# Fitting a helical minibinder to a DUF465 protein

The site on this DUF465 domain-containing protein, from unclassified Candidatus Omnitrophota, posed a problem of mixed chemistry. Its helices presented leucine, methionine and tyrosine alongside a patch of arginine and lysine, so a binder had to cover nonpolar surface while giving charged groups suitable partners.

Target sequence: MFLSELMMAGLKRQHNLLEELIVQLENKTALDGDDNLLYQDRTHRIAKNLKALRKIKDQYAMYLESIAYGD

The starting design was a 94-residue minibinder with two helices: MLSVEELEKLIKRAKRTLAEGIMEFRDNVREVEEEVEELEKSGNPNAEDLMEELRFLQDIYDAVAKDNKKVFKTMFDLIKEAEEEEEEEEEEED

Co-folded model of the target and the binder:
Amino acid sequence: MFLSELMMAGLKRQHNLLEELIVQLENKTALDGDDNLLYQDRTHRIAKNLKALRKIKDQYAMYLESIAYGD
Amino acid sequence: MLSVEELEKLIKRAKRTLAEGIMEFRDNVREVEEEVEELEKSGNPNAEDLMEELRFLQDIYDAVAKDNKKVFKTMFDLIKEAEEEEEEEEEEED
């Protein structure tokens, strides 16, 4: 197995983990938000955390593409 | 095709930028932790719901940070092995 393929496998696993965690966080806000007196504050917190996680996921995707097209 | 040197440069940059992103997420989680402390101090019943959110975010952070560290360690070990193999080939050429 080529060096680049081994590196891509690790990065792909991380990217897929982040996708799963992002979906879990999105689903949690959809189910729990209606009963909370802090709904507006919760919405801001969740949006900020999702933005950070999506940025990390997009970075993994970018590096995967760099390795794939460089090889 | 990326050379071993090009792969090493890319992975070094990836490690730095991903660590920065993960630290930003950690900072956001710390902000939630501080809010939980404020709600608990005031006796606000919403503290329990925010504590559940905090634990979930902490679990996400732990999973991402731990696996990121392991994956990059493995990739650097592979790079080091590849570099040693190239050095051995150069030594055989003189």

Nothing was measured experimentally; all structures and binding effects were computational predictions. Each mutant was made from the incumbent, the best design up to that point, and compared with it. Substitutions always refer to the binder, and target residues are identified as such.

## D49N and F72R

Neither D49 nor F72, both in the second helix, had steady contact with the target. With D49N and F72R applied, the interaction was predicted to weaken greatly. No reliable pose emerged, and the contacts offered no explanation.

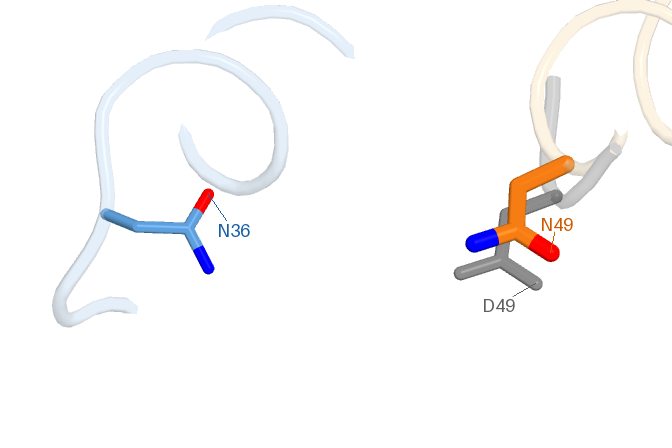
D49N is shown with target N36, with the old side chain gray, the new one orange and target residues blue. Here and below, any dashes link polar atoms that lie close in one sampled model; only those that persist from model to model count as bonds in the text.

## I60F and M75L

In the second helix, I60 rested on target L21 and L53, and M75 on target M7 and L11. As a result of I60F and M75L, much predicted affinity was lost. The complex could not be modelled with confidence. Both replacements were hydrophobic, which suggested that shape mattered too at one or both positions.

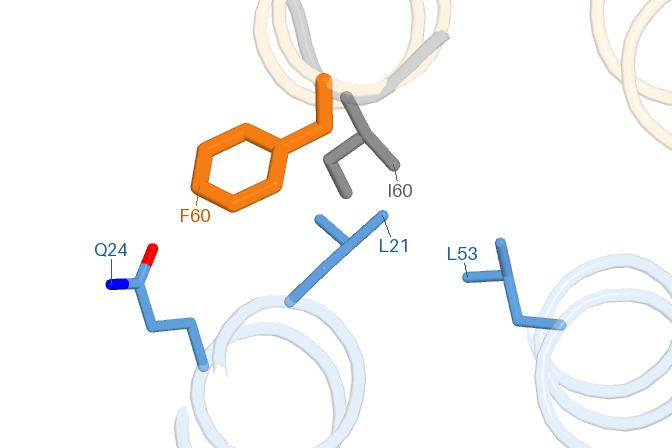
I60F is shown with target L21, Q24 and L53.

## L10W and F25V

In the first helix, L10 met target Y63, S66 and I67, while F25 covered target N49, A52 and L53. Following L10W and F25V, the target was expected to be bound far worse than by the incumbent. No dependable pose was found. Tryptophan may have crowded its site, or valine left too much uncovered.

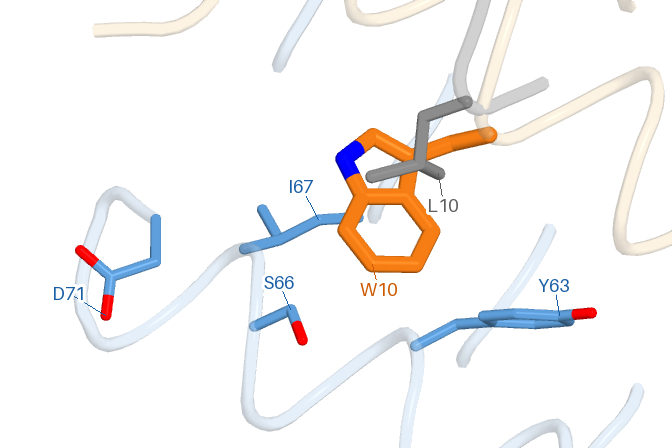
L10W is shown with target Y63, S66, I67 and D71.

## N28W and L57N

N28 lay against target K48, and L57 against target L25 and N49. When N28W and L57N were applied, modelled binding weakened. W28 leaned on target R45, and N57 hydrogen-bonded to target N49 but left target L25. The salt bridge from binder E24 to target K55 also disappeared. The new hydrogen bond may have been poor compensation for these losses.

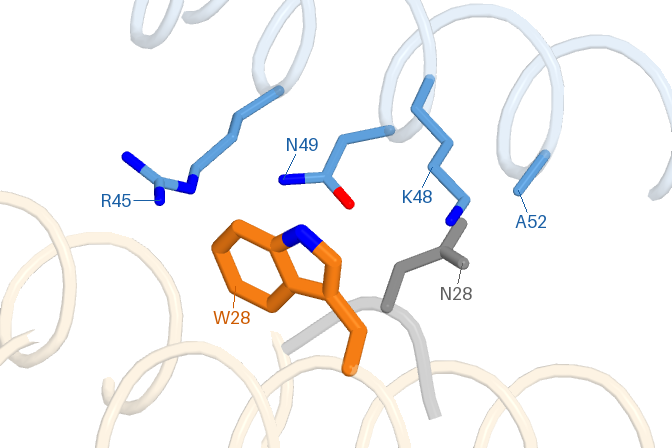
N28W is shown with target R45, K48, N49 and A52.

## A14L and L18F

A14 sat against target Y63, and L18, a helical turn away, against target Q59 and Y60. As a result of A14L and L18F, computed affinity fell sharply. No convincing pose remained. Enlarging both side chains probably overfilled the space beside the target's tyrosines, though either alone might have done so.

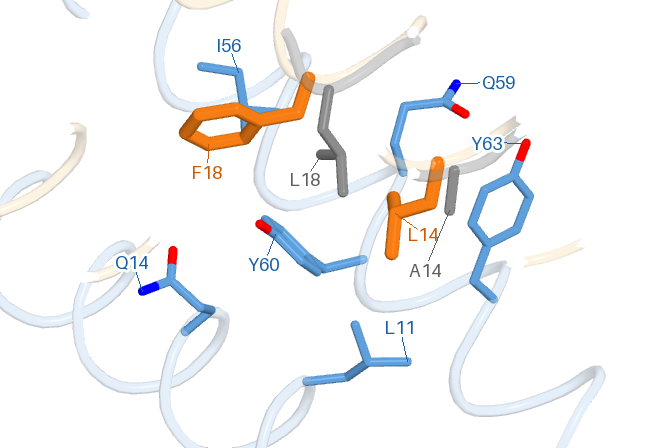
A14L and L18F are shown with target L11, Q14, I56, Q59, Y60 and Y63.

## L7E, E53I, L57W and D67E

L7 touched target L3, M7 and I67, and E53 formed salt bridges with target R42 and R45 while contacting target I46. L57 met target L25 and N49, and D67 grazed target Q14 and L17. Following L7E, E53I, L57W and D67E, predicted binding was far poorer than the incumbent's. The pose was uncertain. Plausible causes included putting charge into a nonpolar patch, removing the arginines' partner and adding bulk at position 57.

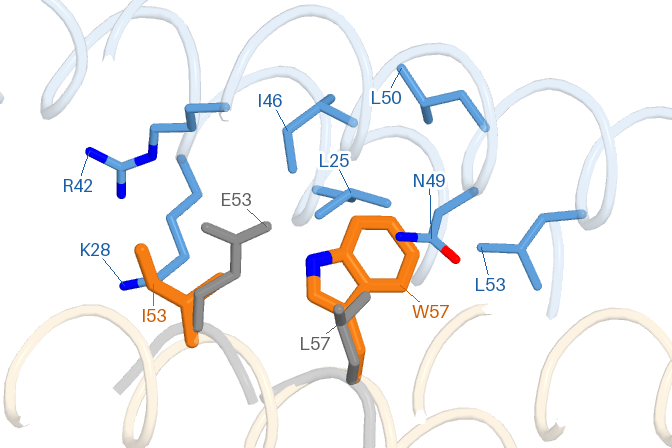
L57W and E53I are shown with target L25, K28, R42, I46, N49, L50 and L53.

## L2R and L18D

L2, in the N-terminal loop, touched target G70, and L18 lay on target Q59 and Y60. With L2R and L18D applied, the interaction was expected to weaken. R2 hydrogen-bonded to the backbone of target S66 and I67, while D18 hydrogen-bonded to target Y60 and no longer reached target Q59. The cost of stripping water from the new charges may have outweighed those bonds.

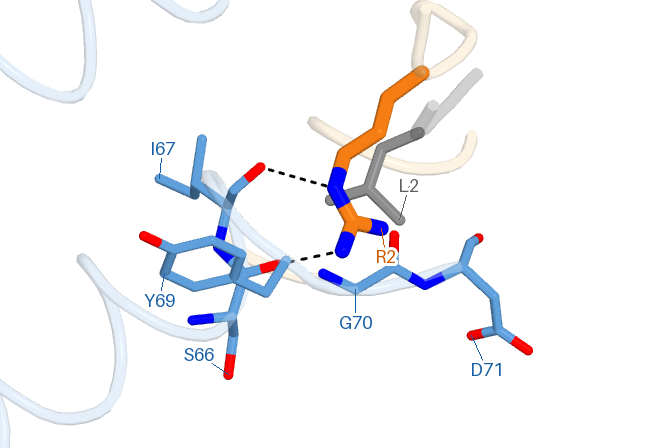
L2R is shown with target S66, I67, Y69, G70 and D71.

## R13Y and I22D

In the first helix, R13 only brushed target Y63, and I22 only brushed target I56. As a result of R13Y and I22D, a large loss of affinity was predicted. No trustworthy pose was obtained. Such light contacts explained little, although aspartate favors helices poorly and would have been an awkward neighbor for target I56.

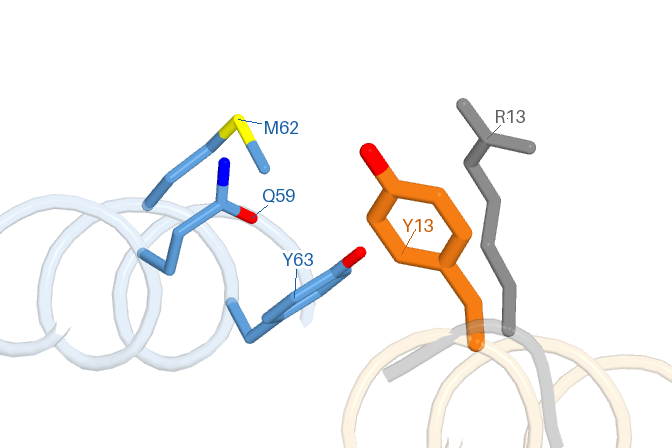
R13Y is shown with target Q59, M62 and Y63.

## F56I and V71N

In the second helix, F56 spread over target Q24, L25 and K28, and V71 touched target G10 and Q14. Following F56I and V71N, the target was predicted to be bound better than by the incumbent, and both substitutions were carried forward. I56 kept only target K28, while N71 stayed against target G10 and hydrogen-bonded to its backbone. An amide may have suited this partly polar spot, or the smaller residue at 56 may have eased the fit.

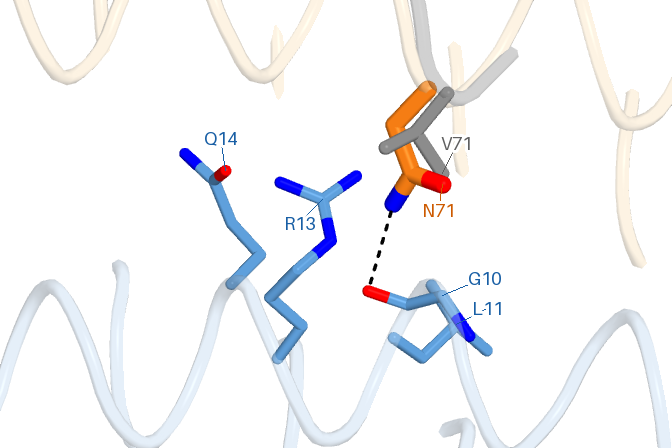
V71N is shown with target G10, L11, R13 and Q14.

## L18M and A63P

L18 contacted target Q59 and Y60, while A63 skimmed target L17 and L21. When L18M and A63P were applied, modelled binding persisted essentially unchanged, so the incumbent stayed. M18 reached target Q14, I56 and Y60, and P63 still skimmed target L17. Flexible methionine apparently offered an alternative nonpolar fit. Proline usually disrupts helices, and the contacts did not explain its tolerance here.

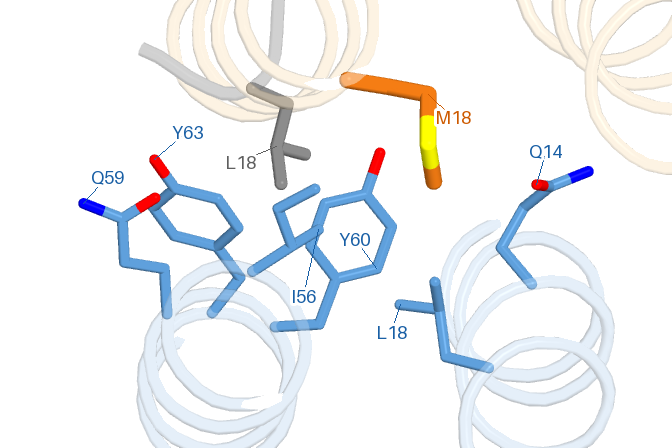
L18M is shown with target Q14, L18, I56, Q59, Y60 and Y63.

## V29F and A63T

V29 made only glancing contact with target N49, as did A63 with target L17 and L21. As a result of V29F and A63T, predicted affinity was lost. F29 pressed on target I46 and N49, and T63 had no steady partner. The pose shifted, and binder L18 lost target Q59 and Y60. The new ring may have gained local contact by displacing the rest of the helix.

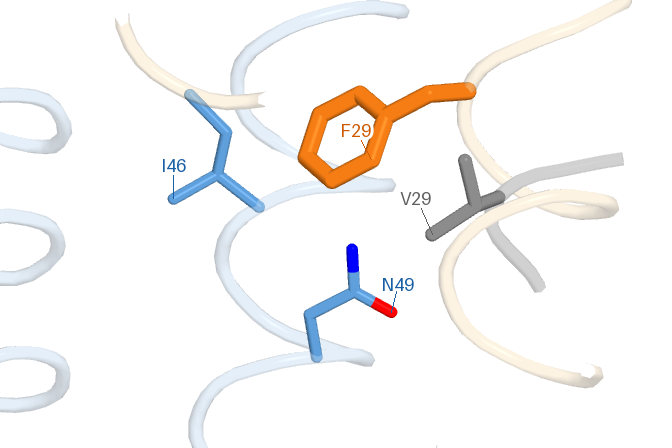
V29F is shown with target I46 and N49.

## L18I and N46Y

L18 still rested on target Q59 and Y60, and N46, in the second helix, on target L38. Following L18I and N46Y, computed binding surpassed the incumbent's, and both substitutions were retained. I18 added target Y63 to its contacts, while Y46 kept target L38 and hydrogen-bonded to target R45. Binder E53 picked up a salt bridge to target R42, although binder E52 lost one to target K28. Better nonpolar fit at 18 or the tyrosine's polar reach could have been responsible.

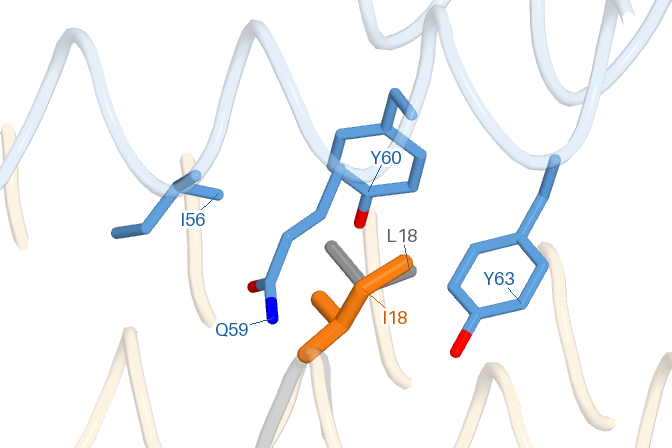
L18I is shown with target I56, Q59, Y60 and Y63.

## L2F, T17D, D62K and D67G

L2 now touched target I67 and G70, and T17 hydrogen-bonded to target Y63 and, through a backbone interaction, target Q59. D62 had no steady partner, while D67 formed a salt bridge with target R13 and touched target L17. With L2F, T17D, D62K and D67G applied, the interaction was predicted to strengthen, and this mutant became the incumbent.

F2 extended its coverage to target S66, and D17 both hydrogen-bonded to and rested against target Y63. K62 remained free, and G67 merely grazed target Q14. Closer contact along the target's C-terminal stretch may have outweighed the lost salt bridge, but no substitution was isolated.

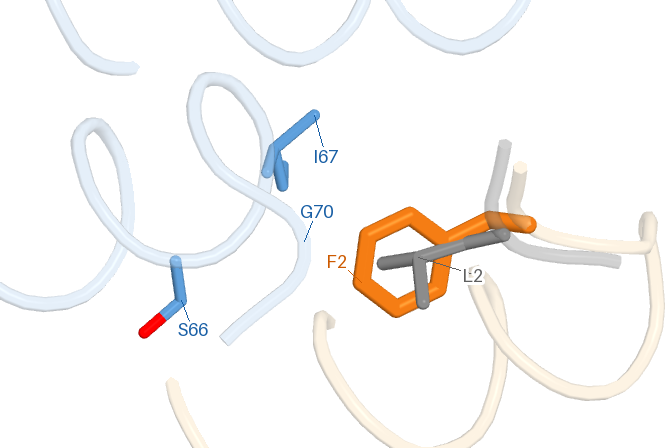
L2F is shown with target S66, I67 and G70.

## L50V and E83K

L50 leaned on target R45, and E83 had no lasting target contact. As a result of L50V and E83K, predicted affinity was neither appreciably gained nor lost, and the incumbent stood. V50 still met target R45 and K83 stayed free, so the smaller nonpolar residue seemed sufficient. Hydrogen bonds from binder Y46 and N71 vanished without evident cost.

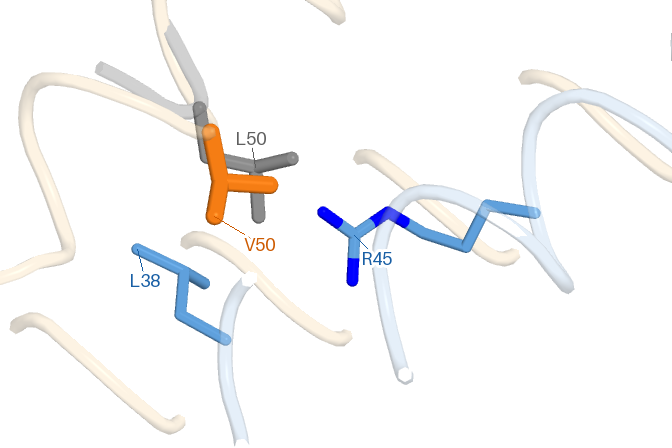
L50V is shown with target L38 and R45.

## D17E, Y46N, L50V and I56L

D17 engaged target Y63, Y46 met target L38 and R45, L50 touched target R45, and I56 touched target K28. Following D17E, Y46N, L50V and I56L, the target was expected to be bound about as well as by the incumbent, which was kept. E17 preserved the hydrogen bond to target Y63, N46 retained only target L38, V50 stayed on target R45, and L56 added target L25. The tyrosine at 46 therefore seemed dispensable, unless the other substitutions offset its removal.

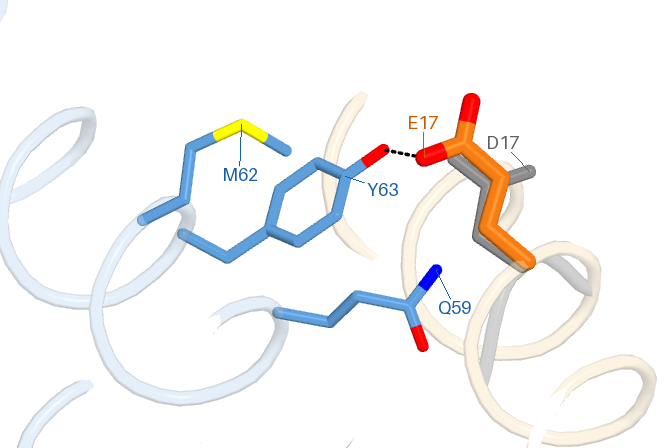
D17E is shown with target Q59, M62 and Y63.

## R13M and D94N

R13 by now lay against target Y63, while D94, at the C-terminus, had no steady contact. When R13M and D94N were applied, modelled binding held about level, and neither was adopted. M13 kept target Y63 and N94 remained free. The contact at 13 probably relied on the side chain's nonpolar length more than its charge.

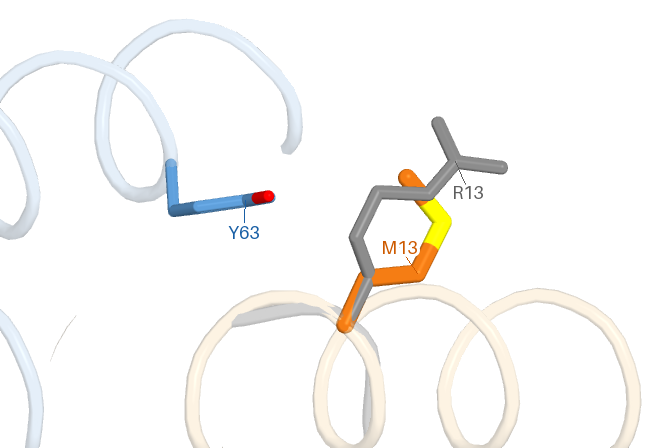
R13M is shown with target Y63.

## D17Q and V64W

D17 rested on and hydrogen-bonded to target Y63, and V64 sat against target L18. As a result of D17Q and V64W, computed affinity dropped steeply. No pose could be assigned confidently. Since threonine, aspartate and glutamate had all been accommodated at 17, crowding by the tryptophan was the likelier cause, though it was not tested alone.

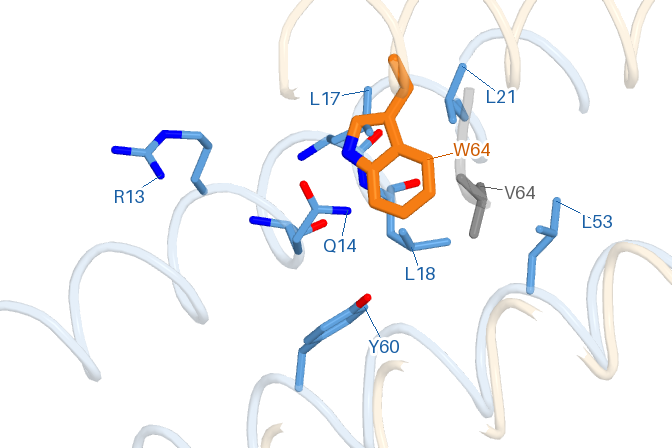
V64W is shown with target R13, Q14, L17, L18, L21, L53 and Y60.

## M1S and R13M

M1 had no stable target contact, and R13 lay on target Y63. Following M1S and R13M, predicted binding roughly matched that of the incumbent, which remained in place. S1 stayed free and M13 again met target Y63, supporting the inference that position 13 did not need a charge.

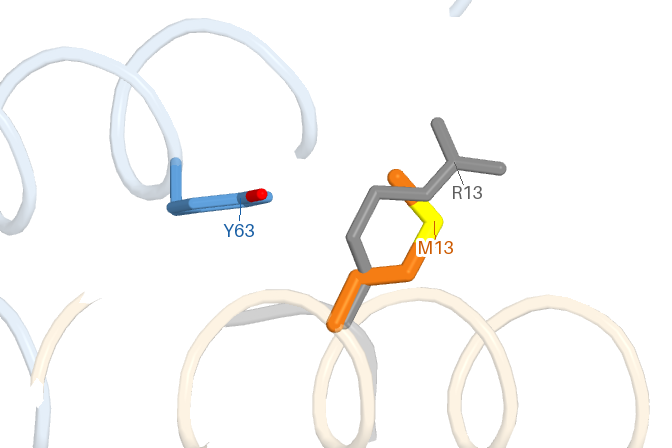
R13M is shown beside target Y63.

## What the predictions favored

The best design carried L2F, T17D, L18I, N46Y, F56I, D62K, D67G and V71N. It was predicted to bind far better than the starting design, with a confidently modelled interface.

Final sequence: MFSVEELEKLIKRAKRDIAEGIMEFRDNVREVEEEVEELEKSGNPYAEDLMEELRILQDIYKAVAKGNKKNFKTMFDLIKEAEEEEEEEEEEED

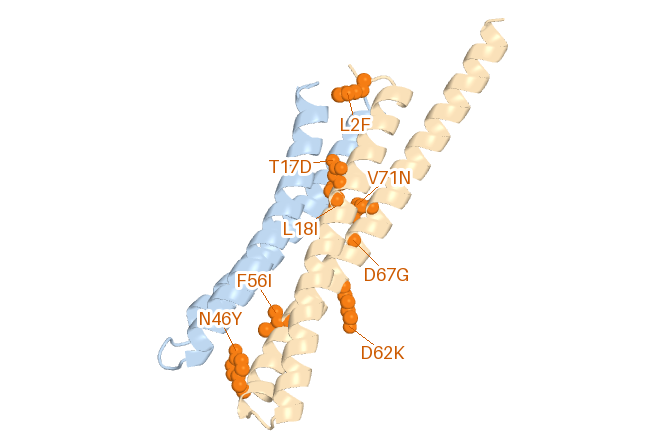
The whole final complex is shown with the target pale blue, the binder pale orange and side chains that differ from the start as orange spheres.

The predictions favored closely fitted nonpolar side chains along both helices. Binder L7, I11, M75, L78 and I79 covered the patch around target L3, L6, M7 and L11. Binder L57, I60 and V64 lined target L18, L21 and L25, with binder F25 over target A52 and L53. Binder F2, L10 and the small A14 lay along the stretch from target Y63 to G70, and position 18 suited isoleucine, leucine or methionine beside target Y60.

Polar groups were favored where they had partners. Binder E24, E31, E35 and E53 paired with target K55, K48, R45 and R42, while binder D17 and N68 hydrogen-bonded to target Y63 and Y60, and binder N71 to target R13 and Q14. Binder positions 13, 46, 50 and 56 allowed some variety.

The predictions argued against large aromatics at binder positions 10, 18, 29, 57, 60 and 64, and against charged or polar replacements at 7, 18, 22 and 57. Each warning came from a mutant with several substitutions, so none was proven individually. Overall, they favored preserving the fit of the helices over adding bulk or trading nonpolar contact for a hydrogen bond among the target's hydrophobic residues.